# Designing a minibinder for the C-deglycosylation enzyme beta subunit

The target is the C-deglycosylation enzyme beta subunit from Eubacteriales, or possibly one domain of it.

Target sequence: MATAKAIPLRLNFVDVVCDDSLKHLYVNGKKAGCQFDVRLSYYRGHFLSVIDRLEVEIDGEKISQEAISFCLRDEEYGIAQLHDLVSVFWPIAEPATIKVLKKGGFTAGEHDINFILYFRSPYMIVGPDLYMPIDSCGRKVLTLAEI

Starting binder sequence: QNEEEEYYRGYNLEFYEKFFKKLLERMKENFPDYGDDLDEIEKMFEKAVKEGDLDDMDKLFDMMMMAMYFMMMENQ

Folding the sequences together gives this model.
Amino acid sequence: MATAKAIPLRLNFVDVVCDDSLKHLYVNGKKAGCQFDVRLSYYRGHFLSVIDRLEVEIDGEKISQEAISFCLRDEEYGIAQLHDLVSVFWPIAEPATIKVLKKGGFTAGEHDINFILYFRSPYMIVGPDLYMPIDSCGRKVLTLAEI
Amino acid sequence: QNEEEEYYRGYNLEFYEKFFKKLLERMKENFPDYGDDLDEIEKMFEKAVKEGDLDDMDKLFDMMMMAMYFMMMENQ
Repeated sequence: MATAKAIPLRLNFVDVVCDDSLKHLYVNGKKAGCQFDVRLSYYRGHFLSVIDRLEVEIDGEKISQEAISFCLRDEEYGIAQLHDLVSVFWPIAEPATIKVLKKGGFTAGEHDINFILYFRSPYMIVGPDLYMPIDSCGRKVLTLAEI
Repeated sequence: QNEEEEYYRGYNLEFYEKFFKKLLERMKENFPDYGDDLDEIEKMFEKAVKEGDLDDMDKLFDMMMMAMYFMMMENQ
């Protein structure tokens, strides 16, 4: 019996990338990137420490991990910090904001947002030292206004 | 206390029931030979909802997630 590949389960409970959420990110009054909102596609919330993979692609370009911040309830976290956040809870009713730094920001118009998120369900063991992987990815074309 | 528990579960009873029904429909479509078992699970979930038993609702949801995961893996 081969160890079954842990193929992430995709549930499609919610629309992951929130409509109309793409905005410029400003630092000291200058365009410095963008931000957009995402929902957790699961039936219950979980702590951030169970996130196994968080990646962003915009217009086919992979964004470096160091340029991505995860924001929830007015707190901002780096992607490398997530595995330590054993007490920061993300409920399904609360969108998180993903901030992306890019020198000079993004041009106004349409952008293809590809949000990649996999997490493990701490309630469900599906193999030796393996929790059920959940696919909470979403992809959407969003419009970035001039300002 | 109940507000805190609802918060952590991401609880809105309407959403929770809606998501369970979506999952149940998907299971019935993909695994029609298990229809009687799925009807039993549906009845158990409805009872848990009526009694406000959040722990039983979560257990049934988790059980159905586990069943779907393994049955889909077996068919891959």

All structures and outcomes here are a structural model's predictions, unverified by experiment.

## Tyr7Glu + Tyr8Glu

What happens when two tyrosines in the binder's first helix become glutamates?

Result: The mutant ranks about level with the start, which is kept. Tyr7 lay against target Pro91 and hydrogen-bonded to Glu94, while Tyr8 rested on Phe89. Neither glutamate keeps a lasting contact. New contacts elsewhere, including binder Phe15 against target Ile92, may compensate.

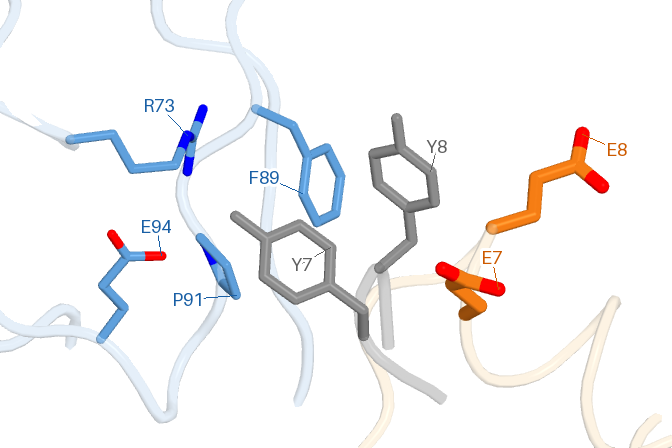
Tyr7Glu + Tyr8Glu near target Phe89, Pro91 and Glu94, with old side chains gray, new ones orange and target residues blue. Here and below, any dashes link polar atoms that lie close in one sampled model; the discussion ignores those that don't recur across predictions.

## Phe19Tyr + Met65Gln

How does the binder respond to more polar side chains in helices 2 and 4?

Result: The modelled interface deteriorates, and the mutant is dropped. Phe19 nestled against target Phe13, Val14 and Tyr43, and Met65 among Leu9, Leu11, Tyr42, Tyr43, Met124 and Met132. The mutant cannot be placed reliably, perhaps because polar groups are costly to bury in such greasy surroundings.

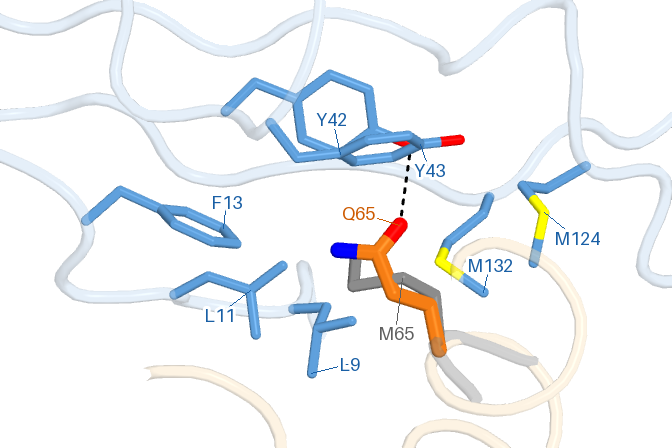
Met65Gln among target Leu9, Leu11, Tyr42, Tyr43, Met124 and Met132.

## Phe19Met + Leu23Ile

What if two hydrophobic residues in helix 2 change shape?

Result: This pair ranks lower and is discarded. Methionine lacks the flat ring that Phe19 presented to target Phe13, Val14 and Tyr43, and isoleucine branches closer to the backbone than Leu23, which grazed Phe13. Either could spoil the fit, and no dependable binding arrangement emerges.

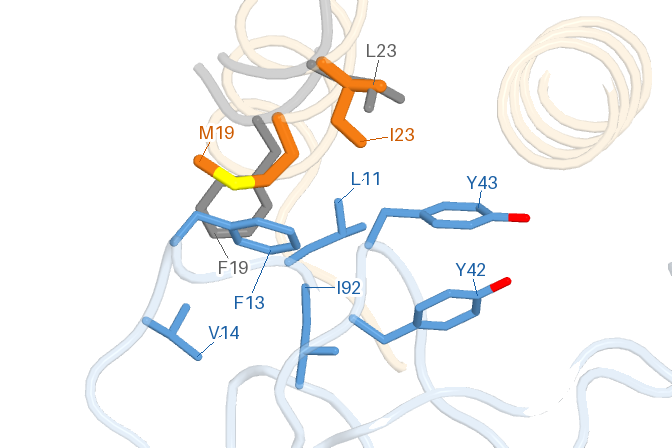
Phe19Met + Leu23Ile beside target Phe13, Val14 and Tyr43.

## Phe61Tyr + Phe70Leu

What follows from replacing two phenylalanines in helix 4?

Result: The mutant ranks below the start, which stays. Phe61 met target Phe13 and Tyr43, and Phe70 covered Val126. With the mutant's position uncertain, the added hydroxyl and the lost ring are both plausible causes.

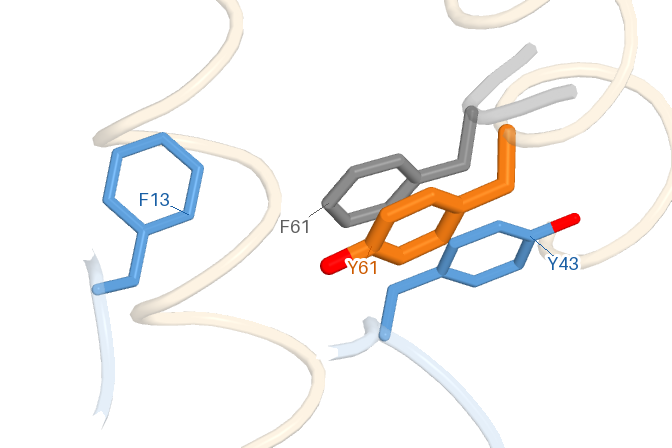
Phe61Tyr next to target Phe13 and Tyr43.

## Tyr7Glu + Tyr8Asn

How does glutamate at position 7 fare alongside asparagine at 8?

Result: The ranking hardly moves, so the start is retained. The contacts with target Phe89, Pro91 and Glu94 vanish again, while binder Phe15 gains Ile92 and Arg9 no longer sits near the like-charged target Arg44. Both tyrosines appear dispensable.

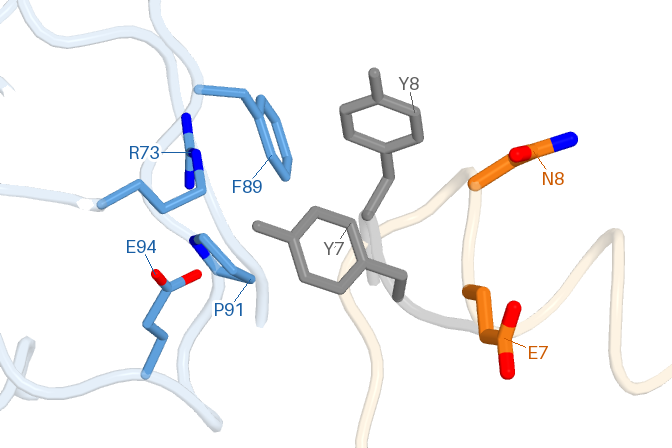
Tyr7Glu + Tyr8Asn near target Phe89, Pro91 and Glu94.

## Leu23Ser

What does a small polar residue do at this helix 2 position?

Result: The modelled interface deteriorates, with no trustworthy placement, and leucine stays. Leu23 only brushed target Phe13, so direct contact hardly explains the loss. Its hydrophobic bulk may support the binder's own fold.

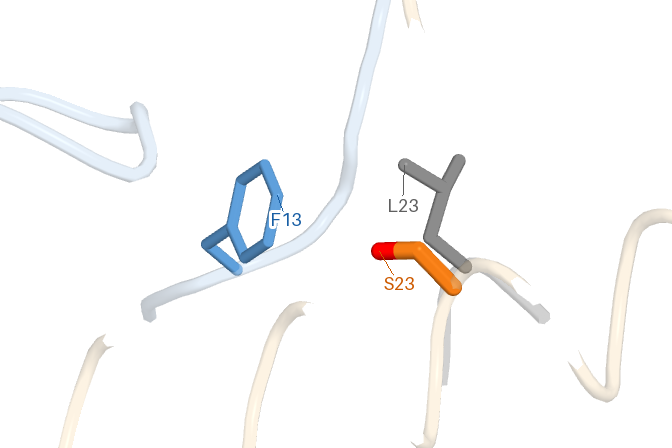
Leu23Ser beside target Phe13.

## Tyr11Arg + Met66Tyr

What comes of an arginine in a binder loop and a tyrosine in helix 4?

Result: The modelled interface improves, making this the best design so far. Tyr66 keeps methionine's contacts with target Met124, Val126 and Met132 and adds a hydrogen bond to the Ile125 backbone. Binder Arg26 also gains one to the target's Leu11 backbone. Position 11 has no persistent contact before or after, so Tyr66 is the likelier contributor, though it is not tested alone.

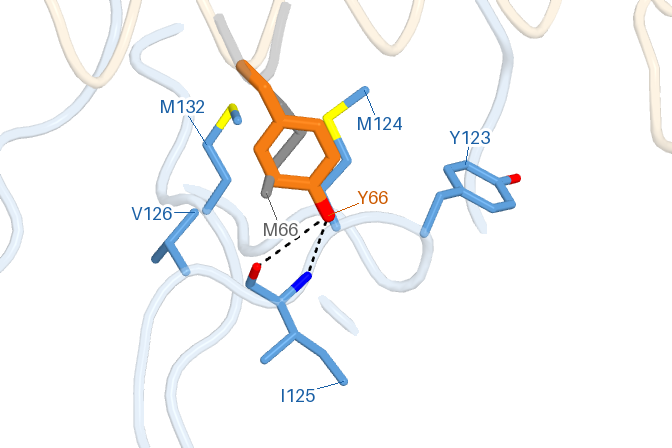
Met66Tyr against target Met124, Ile125, Val126 and Met132.

## Tyr66Asn + Tyr69Phe

What is the effect of exchanging these two helix 4 tyrosines?

Result: The mutant ranks far lower and is set aside, its placement unresolved. Asparagine is probably too short and polar to cover target Met124, Val126 and Met132 as Tyr66 did. Tyr69, which lay against target Leu9, Val126, Met132 and Pro133, loses only its hydroxyl.

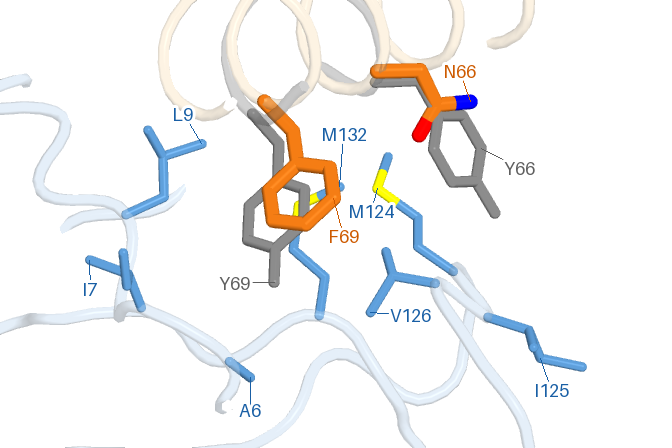
Tyr66Asn + Tyr69Phe laid onto the earlier design's pose, near target Leu9, Met124, Val126 and Met132.

## Tyr7Ile + Phe61Gln

How does the design take isoleucine in helix 1 and glutamine in helix 4?

Result: The modelled interface deteriorates sharply, and neither mutation is kept. Tyr7 touched target Pro91 and hydrogen-bonded to Arg73, while Phe61 leaned on Phe13 and Tyr43. No reliable complex is predicted. Since position 7 has tolerated glutamate, suspicion falls on removing the Phe61 ring from its aromatic neighbours.

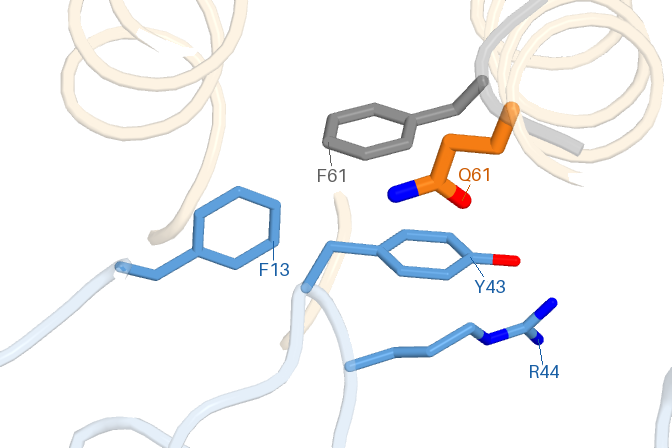
Phe61Gln laid onto the earlier design's pose, near target Phe13, Tyr43 and Arg44.

## Lys22Tyr

What changes when a helix 2 lysine becomes aromatic?

Result: The ranking is essentially unchanged, and lysine stays. Lys22 skimmed target Asn12 and Phe13, whereas tyrosine settles against both and hydrogen-bonds to the Asn12 backbone. However, binder Arg26 loses its bonds to the target backbone at Arg10 and Leu11, and Met65 loses target Met132. Gains and losses seem to cancel.

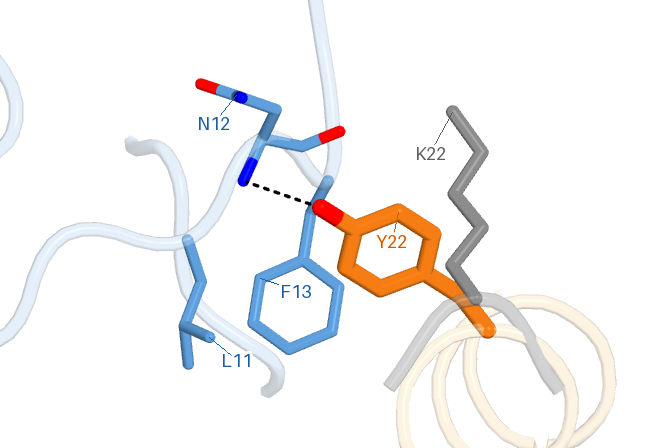
Lys22Tyr beside target Leu11, Asn12 and Phe13.

## Phe61Gln + Met65Val

What happens when residues one turn apart in helix 4 both shrink?

Result: The mutant ranks lower than the best design so far and is dropped. Glutamine removes the ring facing target Phe13 and Tyr43, and valine probably cannot match methionine's reach among Leu9, Leu11 and Tyr42. The model finds no convincing arrangement, and either mutation could be responsible.

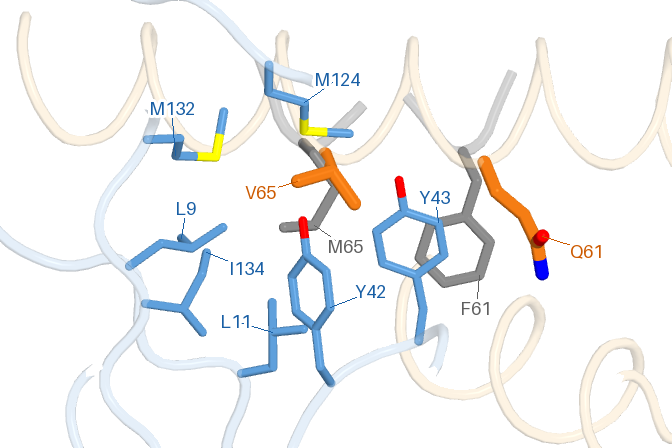
Phe61Gln + Met65Val, with target Leu9, Leu11, Tyr42, Tyr43, Met124 and Met132.

## Tyr69Phe

What does this mutation do by itself?

Result: The modelled interface holds about steady, and tyrosine is retained. Phenylalanine loses target Leu9 but still covers Val126, Met132 and Pro133. The hydroxyl appears unnecessary, which points to Tyr66Asn as the main cause of the earlier pair's large drop.

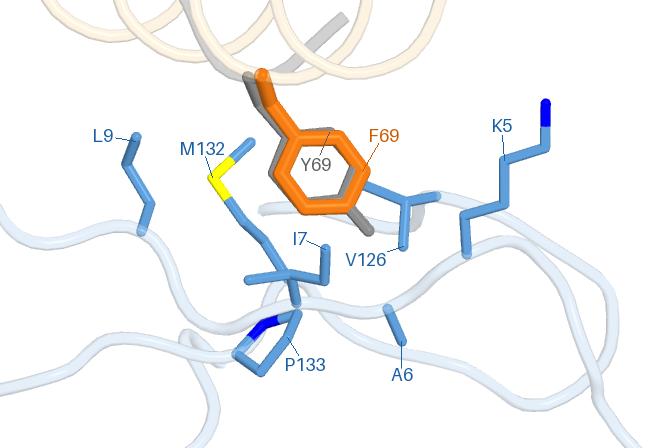
Tyr69Phe near target Leu9, Val126, Met132 and Pro133.

## Tyr7Glu + Tyr69Phe

How do these two mutations behave together?

Result: They rank about even with the best design so far and are not adopted. Glu7 gives up target Arg73 and Pro91, while Phe69 keeps the tyrosine's partners, this time including Leu9, and adds Ala6. Neither shift seems to matter much.

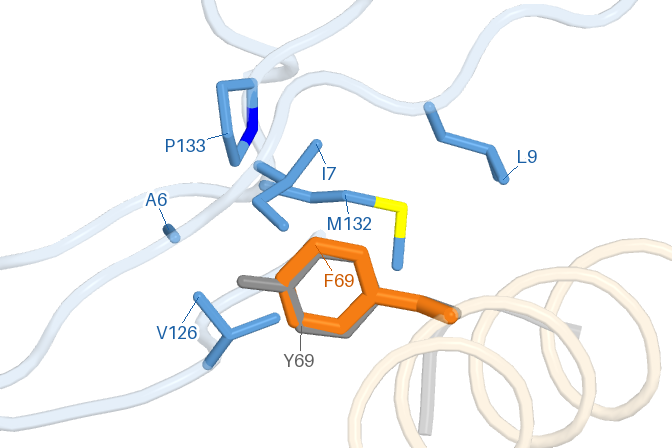
Tyr69Phe near target Ala6, Leu9, Val126, Met132 and Pro133.

## Asn2Leu + Met73Gln

What about a mutation near each end of the binder?

Result: The mutant ranks far higher and becomes the best design so far. Gln73 keeps methionine's contact with target Ile7 and adds a hydrogen bond to its backbone, which may anchor the end of helix 4. Position 2 has no lasting target contact either way, but a contribution from leucine cannot be excluded. Elsewhere, binder Arg11 meets target Arg44, and Tyr7 leaves target Pro91.

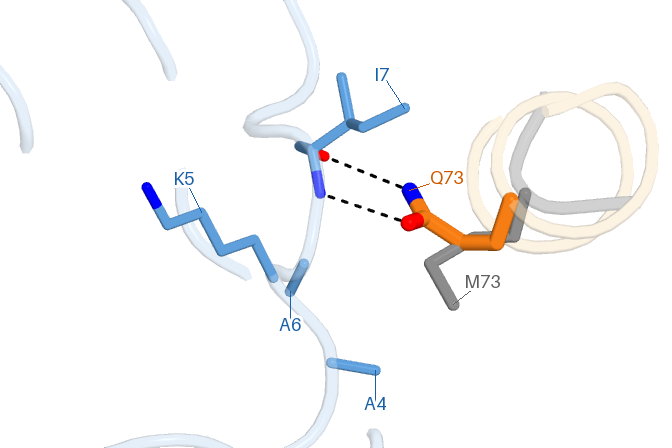
Met73Gln beside target Lys5, Ala6 and Ile7.

## Tyr16Phe + Leu23Ile

What do two conservative swaps in helix 2 bring?

Result: The modelled interface deteriorates greatly, so both are discarded. Position 16 still touches target Tyr43 and position 23 still touches Phe13, so the contacts do not explain the drop. Both mutants containing Leu23Ile have ranked lower, but neither isolates it.

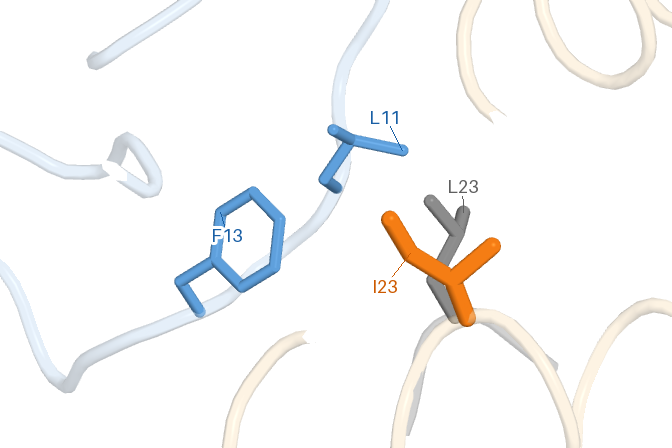
Leu23Ile near target Leu11 and Phe13.

## Met68Leu

How does leucine compare with methionine at this helix 4 position?

Result: The mutant ranks higher and takes over as the best design so far. The contacts offer no explanation: Leu68 only grazes target Leu9, which methionine pressed against, and binder Arg26 loses its bond to the target's Leu11 backbone. The less flexible leucine may fit the binder's own structure better.

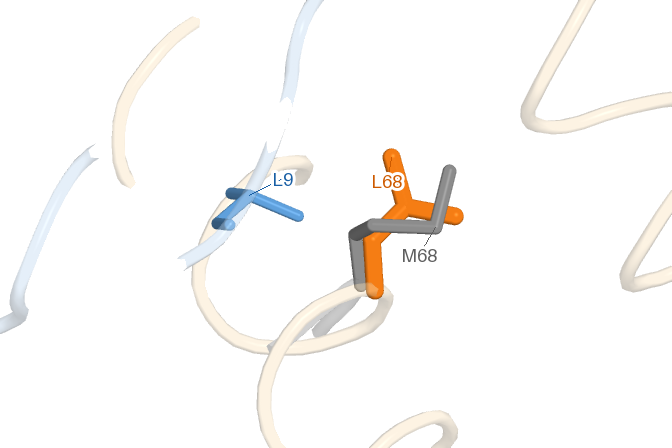
Met68Leu next to target Leu9.

## Phe19Met + Met65Val

What happens with methionine in helix 2 and valine in helix 4?

Result: The modelled interface deteriorates steeply, and the mutant is dropped. Met19 keeps target Phe13 but loses Val14, Tyr43 and Ile92. Val65 keeps target Tyr43, Met124 and Met132 but loses Leu9, Leu11 and Tyr42. Some other contacts form, including a salt bridge from binder Asp62 to target Arg44, but apparently cannot make up for the thinner hydrophobic packing.

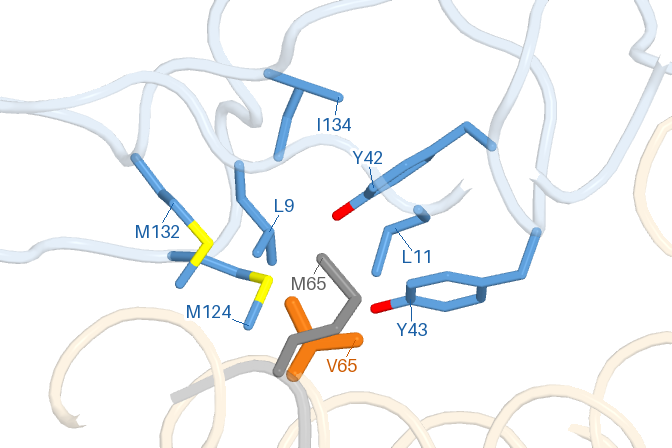
Met65Val among target Leu9, Leu11, Tyr42, Tyr43, Met124 and Met132.

## The resulting design and what the target wants

The best design overall carries Asn2Leu + Tyr11Arg + Met66Tyr + Met68Leu + Met73Gln. It ranks far higher than the start, and its interface is predicted with confidence.

Final binder sequence: QLEEEEYYRGRNLEFYEKFFKKLLERMKENFPDYGDDLDEIEKMFEKAVKEGDLDDMDKLFDMMMYALYFMMQENQ

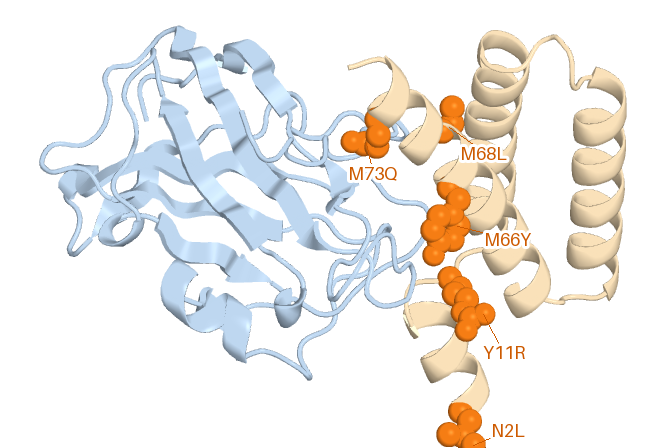
The whole final complex, with the target pale blue, the binder pale orange and side chains that differ from the start as orange spheres.

The predictions favor a hydrophobic face, built from helices 2 and 4, against the target's loops. Binder Phe19 and Phe61 supply rings beside target Tyr43, and the long, flexible Met65 reaches between Leu9, Tyr42 and Met124. Position 69 accepts tyrosine or phenylalanine over target Val126, Met132 and Pro133, and leucine is preferred at 23 and 68.

They also favor side chains that combine packing with a hydrogen bond to the target's backbone, as Tyr66 does at Ile125 and Gln73 at Ile7, although each arrived with a second mutation. Binder Arg26 bonds to the target's Arg10 backbone, Asp62 to Tyr43, and Asp58 forms a salt bridge with Arg44. The tyrosines at binder positions 7 and 8 appear optional.

The changes to avoid, judging mostly from paired mutations, are smaller or more polar side chains at 19, 61 and 65, asparagine at 66, and serine or possibly isoleucine at 23. Extra contacts alone do not ensure a better predicted interface, especially when existing hydrogen bonds are lost.